# Minibinder mutants against the magnesium transporter CorA

The target was the magnesium transporter CorA from Actinomycetes, possibly a single domain of it.

Target sequence: MTAFRLTFSPCDLPLDGRLVEVVPGRYDWVHLDLSAPVGEATVWLHYRDAVDPEFLRSLPGTSIARIGVPRREELVAVELPALPGVRLLGTALT

Starting binder: MSESESEFLARRARIFNAKFARVNALLGDPINVVFTEDNTIELLFPDLSDEAYDALMALYEKLEKEYGEKDPELFGLISFAVDIFKETYEKNQ

Predicted complex (target, then binder):
């Protein structure tokens, strides 16, 4: 039996374009626990020496979004899109 | 806020688990999805064999035909669990 575990650090922040700092590290995925589903938006992943856009999309019925982290260098922050009425309720990086 | 952090997390866990109750029933043994009171989503994969993978993909295709248009929210929850199974399967190859 194999378990996949995803522990969210809780918060309550608006999606207003703000930068959310993370523990610097090499991650494969950013998981965002959102207050509502998001169709398509852009998240900017901030590495130590680069900033790249990634697509933010949740599946219908779930408000958890999974964002792939393609670079091998340390991720230091996630820049949220401005989406009125949507809040960030937690983050999990794996 | 009148709700403590612990009460908030417990309420979130109950809401998540209510959404996934039907998903767990439809997927059966291959996957079990639980949101715990420590703000953790746990997916349990009893069997990551090639046979289990093939069976789950066949089941997923059947569920897409049955629910994909009629109940896209349910199918979205199914897809969430199946996507993670596929990634876990691939990492264990």

Every structure and outcome here reflects a computed view of the interface, not a laboratory measurement.

## I41->K + D83->P

I41->K + D83->P was predicted to diminish binding greatly, and the mutant could not be placed reliably. Binder I41, in strand 2, had paired with target L6 and packed against target F8, while D83 had no stable contact. A buried charge or a proline in helix 3 could have been responsible. The starting design remained the parent sequence, the best so far.

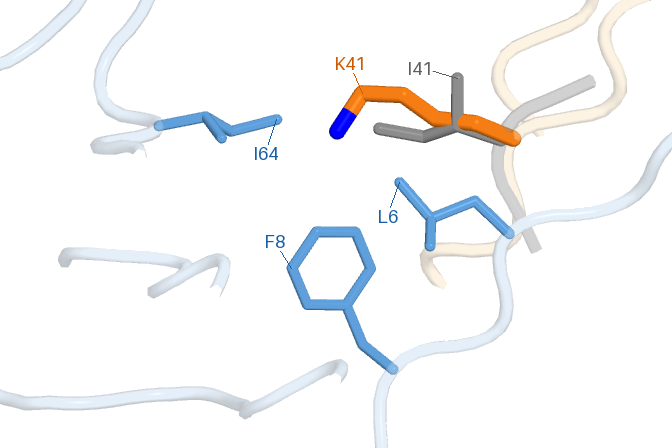
I41->K near target L6, F8 and I64, with the old side chain gray, the new one orange and target residues blue. Dashes in these pictures mark polar contacts in a single prediction; the text counts only contacts that most of the models share.

## E73->D + G76->D

Predicted affinity fell sharply with E73->D + G76->D. In binder helix 3, E73 had rested against target G61, and G76 had grazed target L59 and P60. No dependable binding mode emerged, perhaps because this target loop accommodated the aspartates poorly.

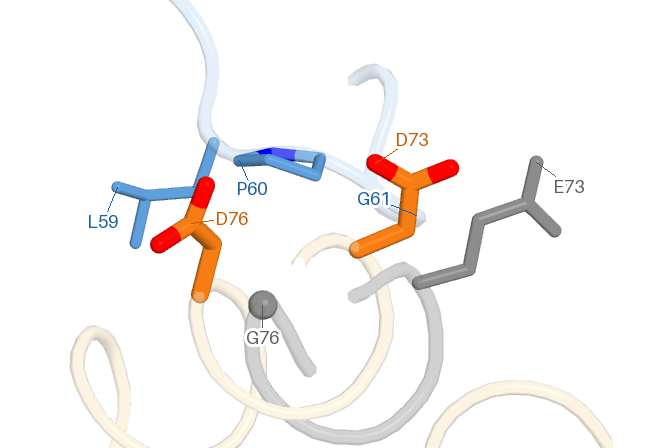
E73->D + G76->D overlaid on the earlier pose, beside target L59, P60 and G61.

## E5->L + L43->M

E5->L + L43->M gave a predicted gain and became the parent sequence. Like leucine, M43 paired with and packed against target F4, while L5 in helix 1 made no lasting contact. Binder R12 gained hydrogen bonds to target S63 and the L34 backbone. Flexible methionine may have fitted better, but neither swap was tested alone.

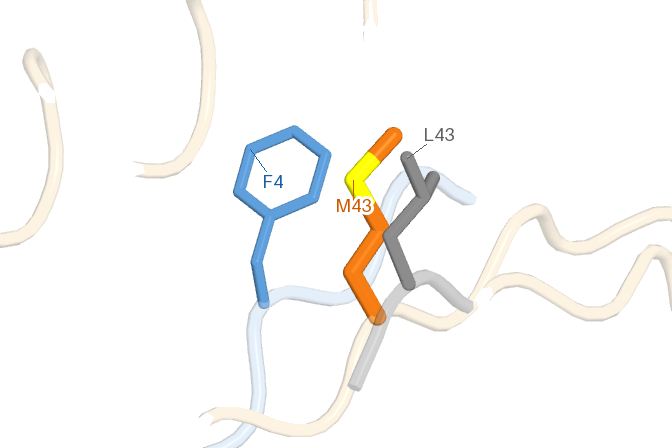
L43->M beside target F4.

## F45->Y + L77->Y

Predicted affinity was essentially unchanged by F45->Y + L77->Y, which was not kept. Y45 retained its strand contacts and added packing on target T2, and Y77 hydrogen-bonded to target S63. Binder R12 lost both its recently gained hydrogen bonds, possibly offsetting these additions.

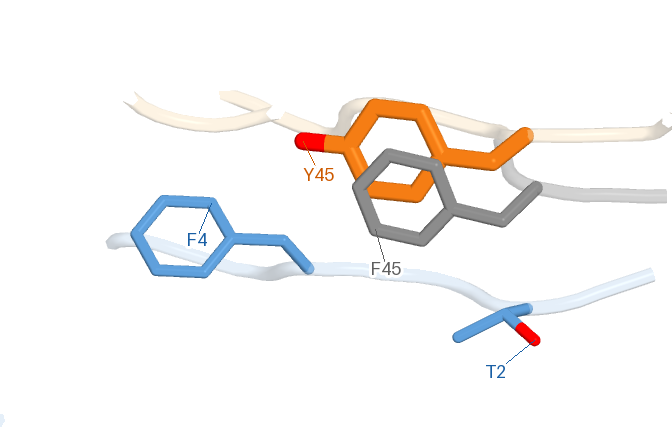
F45->Y beside target T2 and F4.

## E73->K + I84->W

With E73->K + I84->W, predicted affinity was lower. In helix 3, W84 reached beyond target F4 to W29 and H31, while K73 reversed a charge and lost contact with target G61. The broader packing did not make the pair favorable.

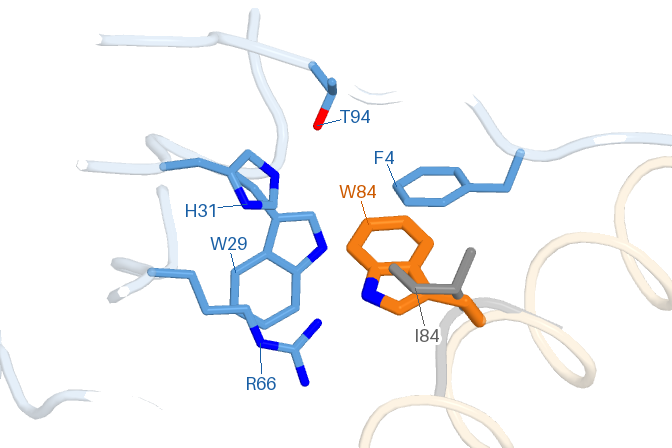
I84->W among target F4, W29, H31 and R66.

## F16->M + F35->W

Predicted affinity rose with F16->M + F35->W, and both swaps were carried forward. In strand 1, F35 had only brushed target F8, whereas W35 packed against target F8 and D33. M16 in helix 1 had less contact with target I64 than phenylalanine had. The larger indole plausibly filled a gap, although its contribution was not isolated.

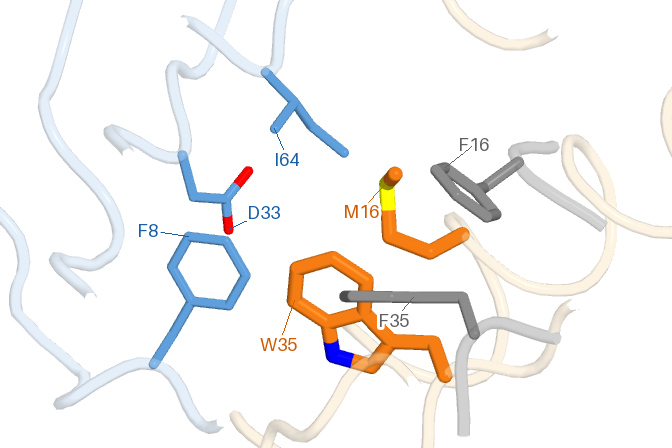
F16->M + F35->W near target F8, D33 and I64.

## W35->A + L44->D

W35->A + L44->D brought a large predicted loss. A35 gave up the packing on target F8 and D33, and D44 contacted target M1 instead of A3. Removing nonpolar surface from two binder strands probably outweighed a new salt bridge between binder D38 and target R5.

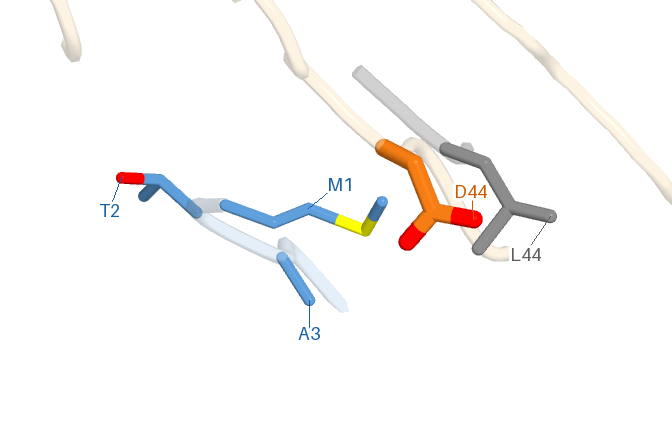
L44->D beside target M1, T2 and A3.

## N32->T + F80->Y

N32->T + F80->Y was predicted to boost binding, and this mutant became the parent sequence. Y80 in helix 3 kept the packing on target I64 and R66, extended it to H31 and A65, and hydrogen-bonded to H31. Binder position 32 had no persistent contact either way, making the new tyrosine hydroxyl the likelier, though unproven, cause.

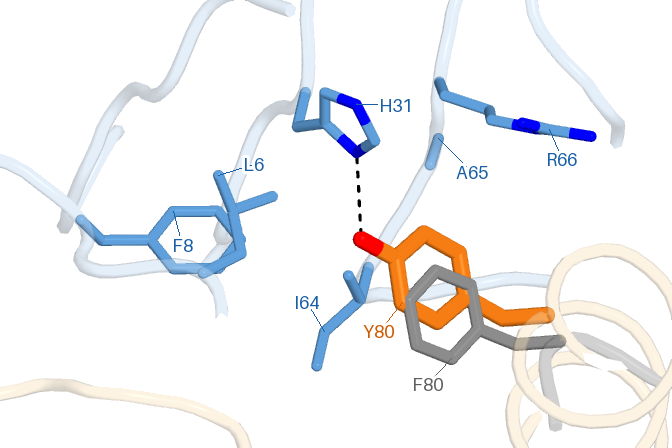
F80->Y among target H31, I64, A65 and R66.

## E42->Y + G76->T

Predicted affinity was far lower for E42->Y + G76->T. Y42 still lay against target R5 but could not replace glutamate's salt bridge, and T76 pressed against target T62. Lost charge pairing, crowding at the former glycine, or both could explain the result.

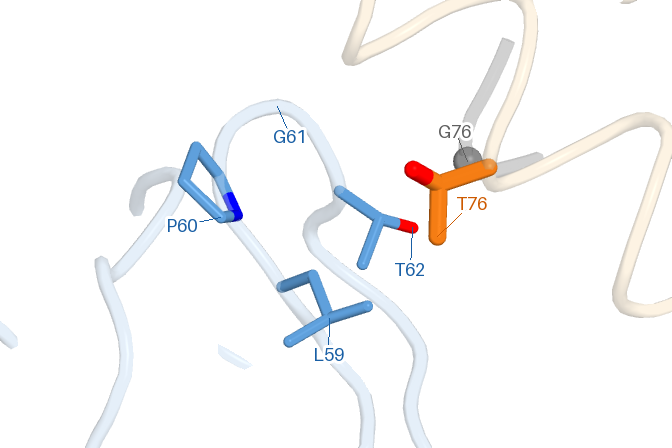
G76->T beside target L59, P60, G61 and T62.

## N39->G + Y80->F

N39->G + Y80->F caused a steep fall in predicted affinity. Reverting to F80 removed the hydrogen bond to target H31, consistent with a useful role for the hydroxyl. However, G39 also lost asparagine's side-chain bond to the target F8 backbone, keeping only the main-chain pairing.

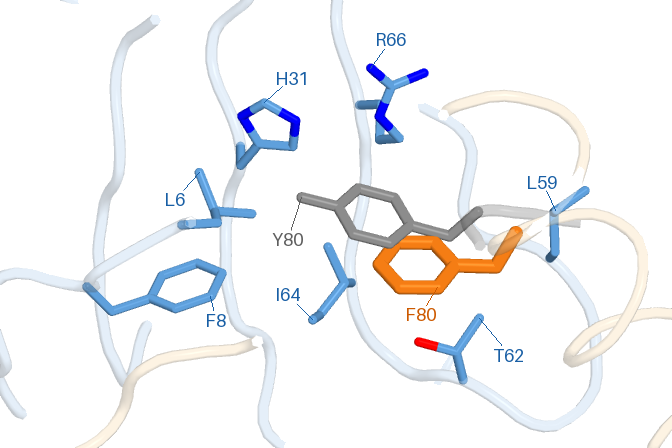
Y80->F near target H31, I64 and R66.

## N39->Q + L48->H

A large predicted loss followed N39->Q + L48->H. The longer Q39 traded its side-chain bond to the target F8 backbone for bonds to target D33 and the L89 backbone. H48, in a binder loop, added a hydrogen bond to target T2. These new bonds may not have repaid the cost of removing polar groups from water.

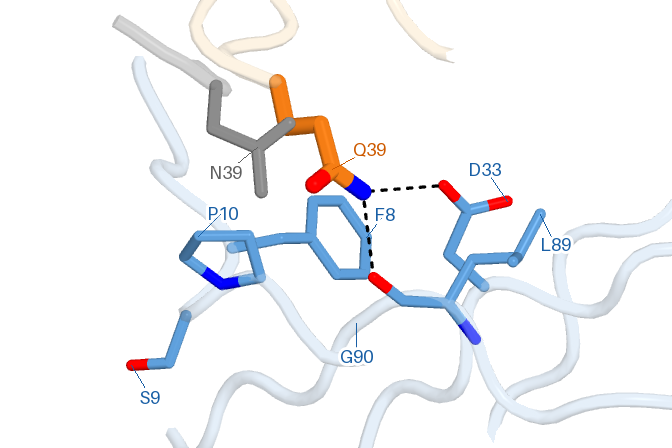
N39->Q near target F8, D33 and L89.

## R12->V + N39->W

R12->V + N39->W was predicted to diminish binding severely. V12 in helix 1 still touched target L89 but lost the salt bridge to target D33. W39 packed against target F8 and P10 but lacked asparagine's extra bond to the F8 backbone. Added bulk apparently could not substitute for these polar contacts.

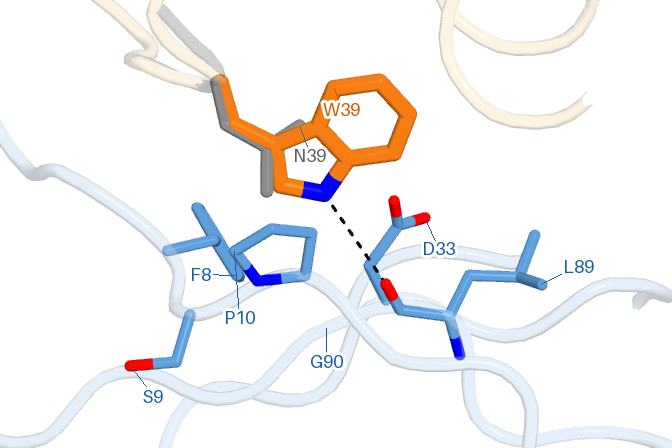
N39->W near target F8, P10 and L89.

## W35->M + M43->I

Predicted affinity fell heavily with W35->M + M43->I. M35 lost tryptophan's contacts with target F8, D33 and I64, and I43 scarcely reached target F4, losing the backbone pairing. Both side chains remained hydrophobic, suggesting that size and shape also mattered.

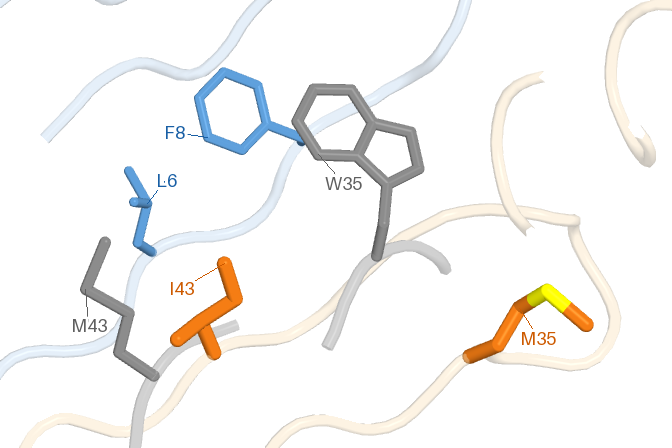
W35->M + M43->I near target L6 and F8, with the old binder overlaid on the new pose.

## K19->A + N39->Q

The K19->A + N39->Q mutant had lower predicted affinity. Binder position 19, in helix 1, held no steady contact before or after. Q39 again redirected its side-chain bonding from target F8 to D33 and L89, strengthening the inference that the shorter asparagine suited this site.

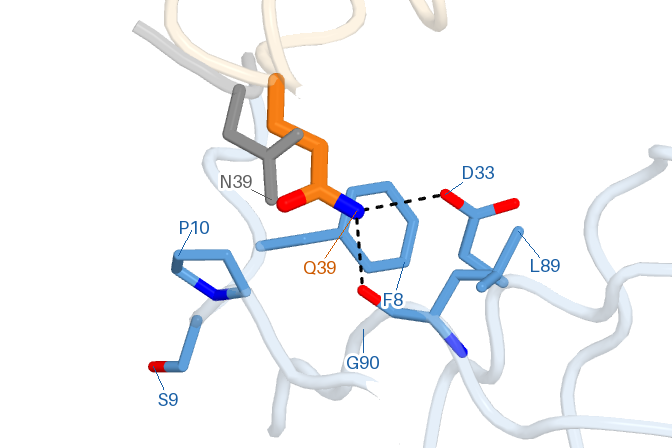
N39->Q beside target F8, P10, D33 and L89.

## F20->R + P72->T

For F20->R + P72->T, the predicted loss was large. R20 abandoned phenylalanine's packing on target I64, and binder M16 lost that contact too, while T72 in helix 3 met target P60. A charged residue may have disrupted the hydrophobic cluster around target I64.

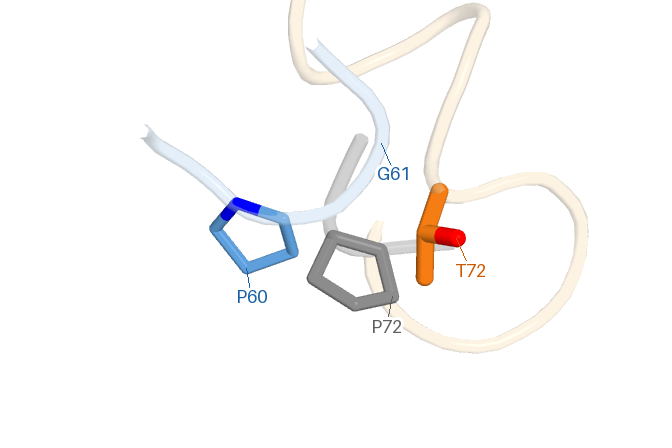
P72->T beside target P60 and G61.

## L9->E + M16->L

L9->E + M16->L lowered predicted affinity. In helix 1, L16 maintained contact with target I64, but E9 only skimmed target P10, where leucine had packed. A carboxylate was probably a poorer partner for the nonpolar proline ring, though either swap could have contributed.

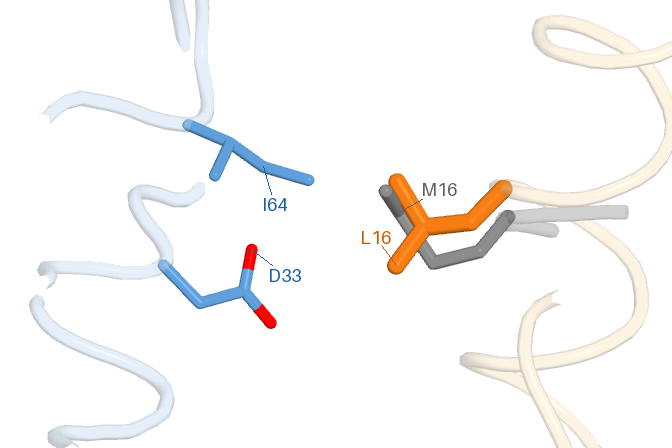
M16->L near target D33 and I64.

## K19->Y + T40->M

Predicted affinity was much lower after K19->Y + T40->M. Y19 found no stable target partner. T40 had packed along target R5, L6 and T7 and hydrogen-bonded to T7, whereas M40 touched only L6. Threonine's hydroxyl and strand-favoring shape likely suited this position.

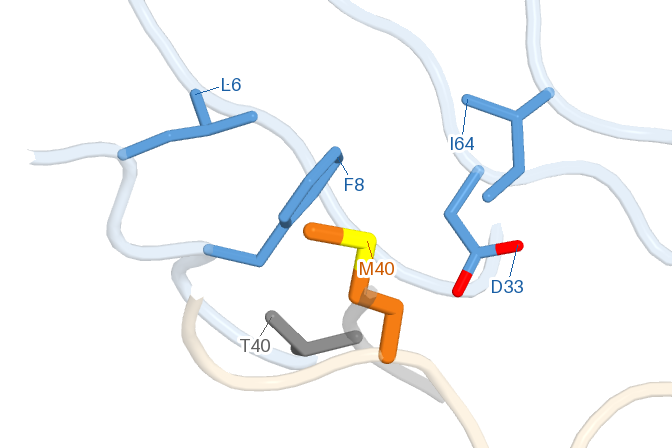
T40->M with target L6, F8, D33 and I64, the old binder superimposed on the new pose.

## L5->K + F8->S

L5->K + F8->S left predicted affinity about level and was not adopted. Binder L5 and F8 had made only glancing contacts around target P10, and their replacements made no steady ones. The pose shifted and binder R12 lost its salt bridge to target D33, so the contacts did not readily explain the neutral result.

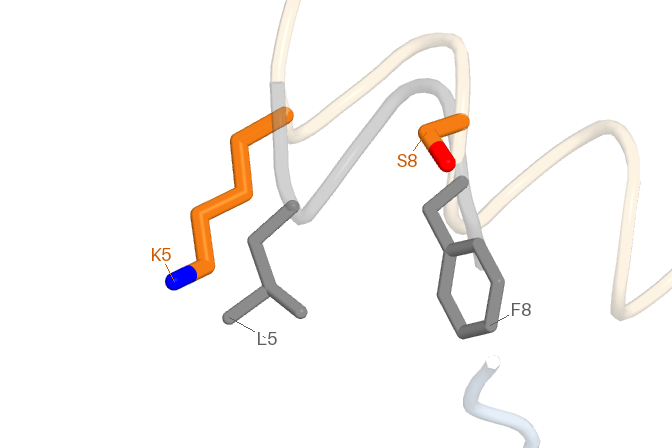
L5->K + F8->S, with the old binder overlaid on the new pose and no target residue near enough to draw.

## Final design and target preferences

The best design was the parent sequence carrying E5->L + F16->M + N32->T + F35->W + L43->M + F80->Y. Its predicted affinity was far higher than the starting binder's, and its interface was modelled with confidence.

Final binder: MSESLSEFLARRARIMNAKFARVNALLGDPITVVWTEDNTIEMLFPDLSDEAYDALMALYEKLEKEYGEKDPELFGLISYAVDIFKETYEKNQ

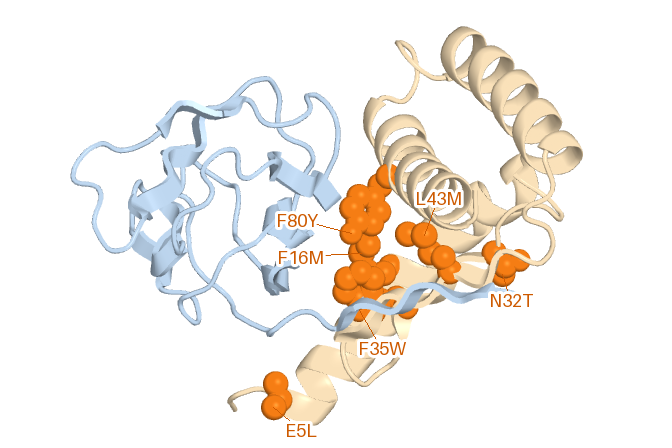
The final complex, with the target pale blue, the binder pale orange and side chains changed from the start as orange spheres.

The predictions favored a binder strand whose positions 39, 41, 43 and 45 paired with the backbone of target F8, L6, F4 and T2. Along it, they preferred asparagine at 39, threonine at 40, an acid at 42 facing target R5, and nonpolar side chains at 41, 43 and 44, with methionine at 43.

Around that strand, they favored a large aromatic at binder 35 over target F8, hydrophobic binder M16 and F20 against target I64, and tyrosine at binder 80 to bond with target H31. Binder R12 and E87 supplied complementary charges for target D33 and R66.

Because swaps came in pairs, these individual preferences remained inferences. The predictions argued against charges at nonpolar contacts, shrinking binder W35, replacing binder N39 or G76, and assuming that extra contacts meant tighter binding.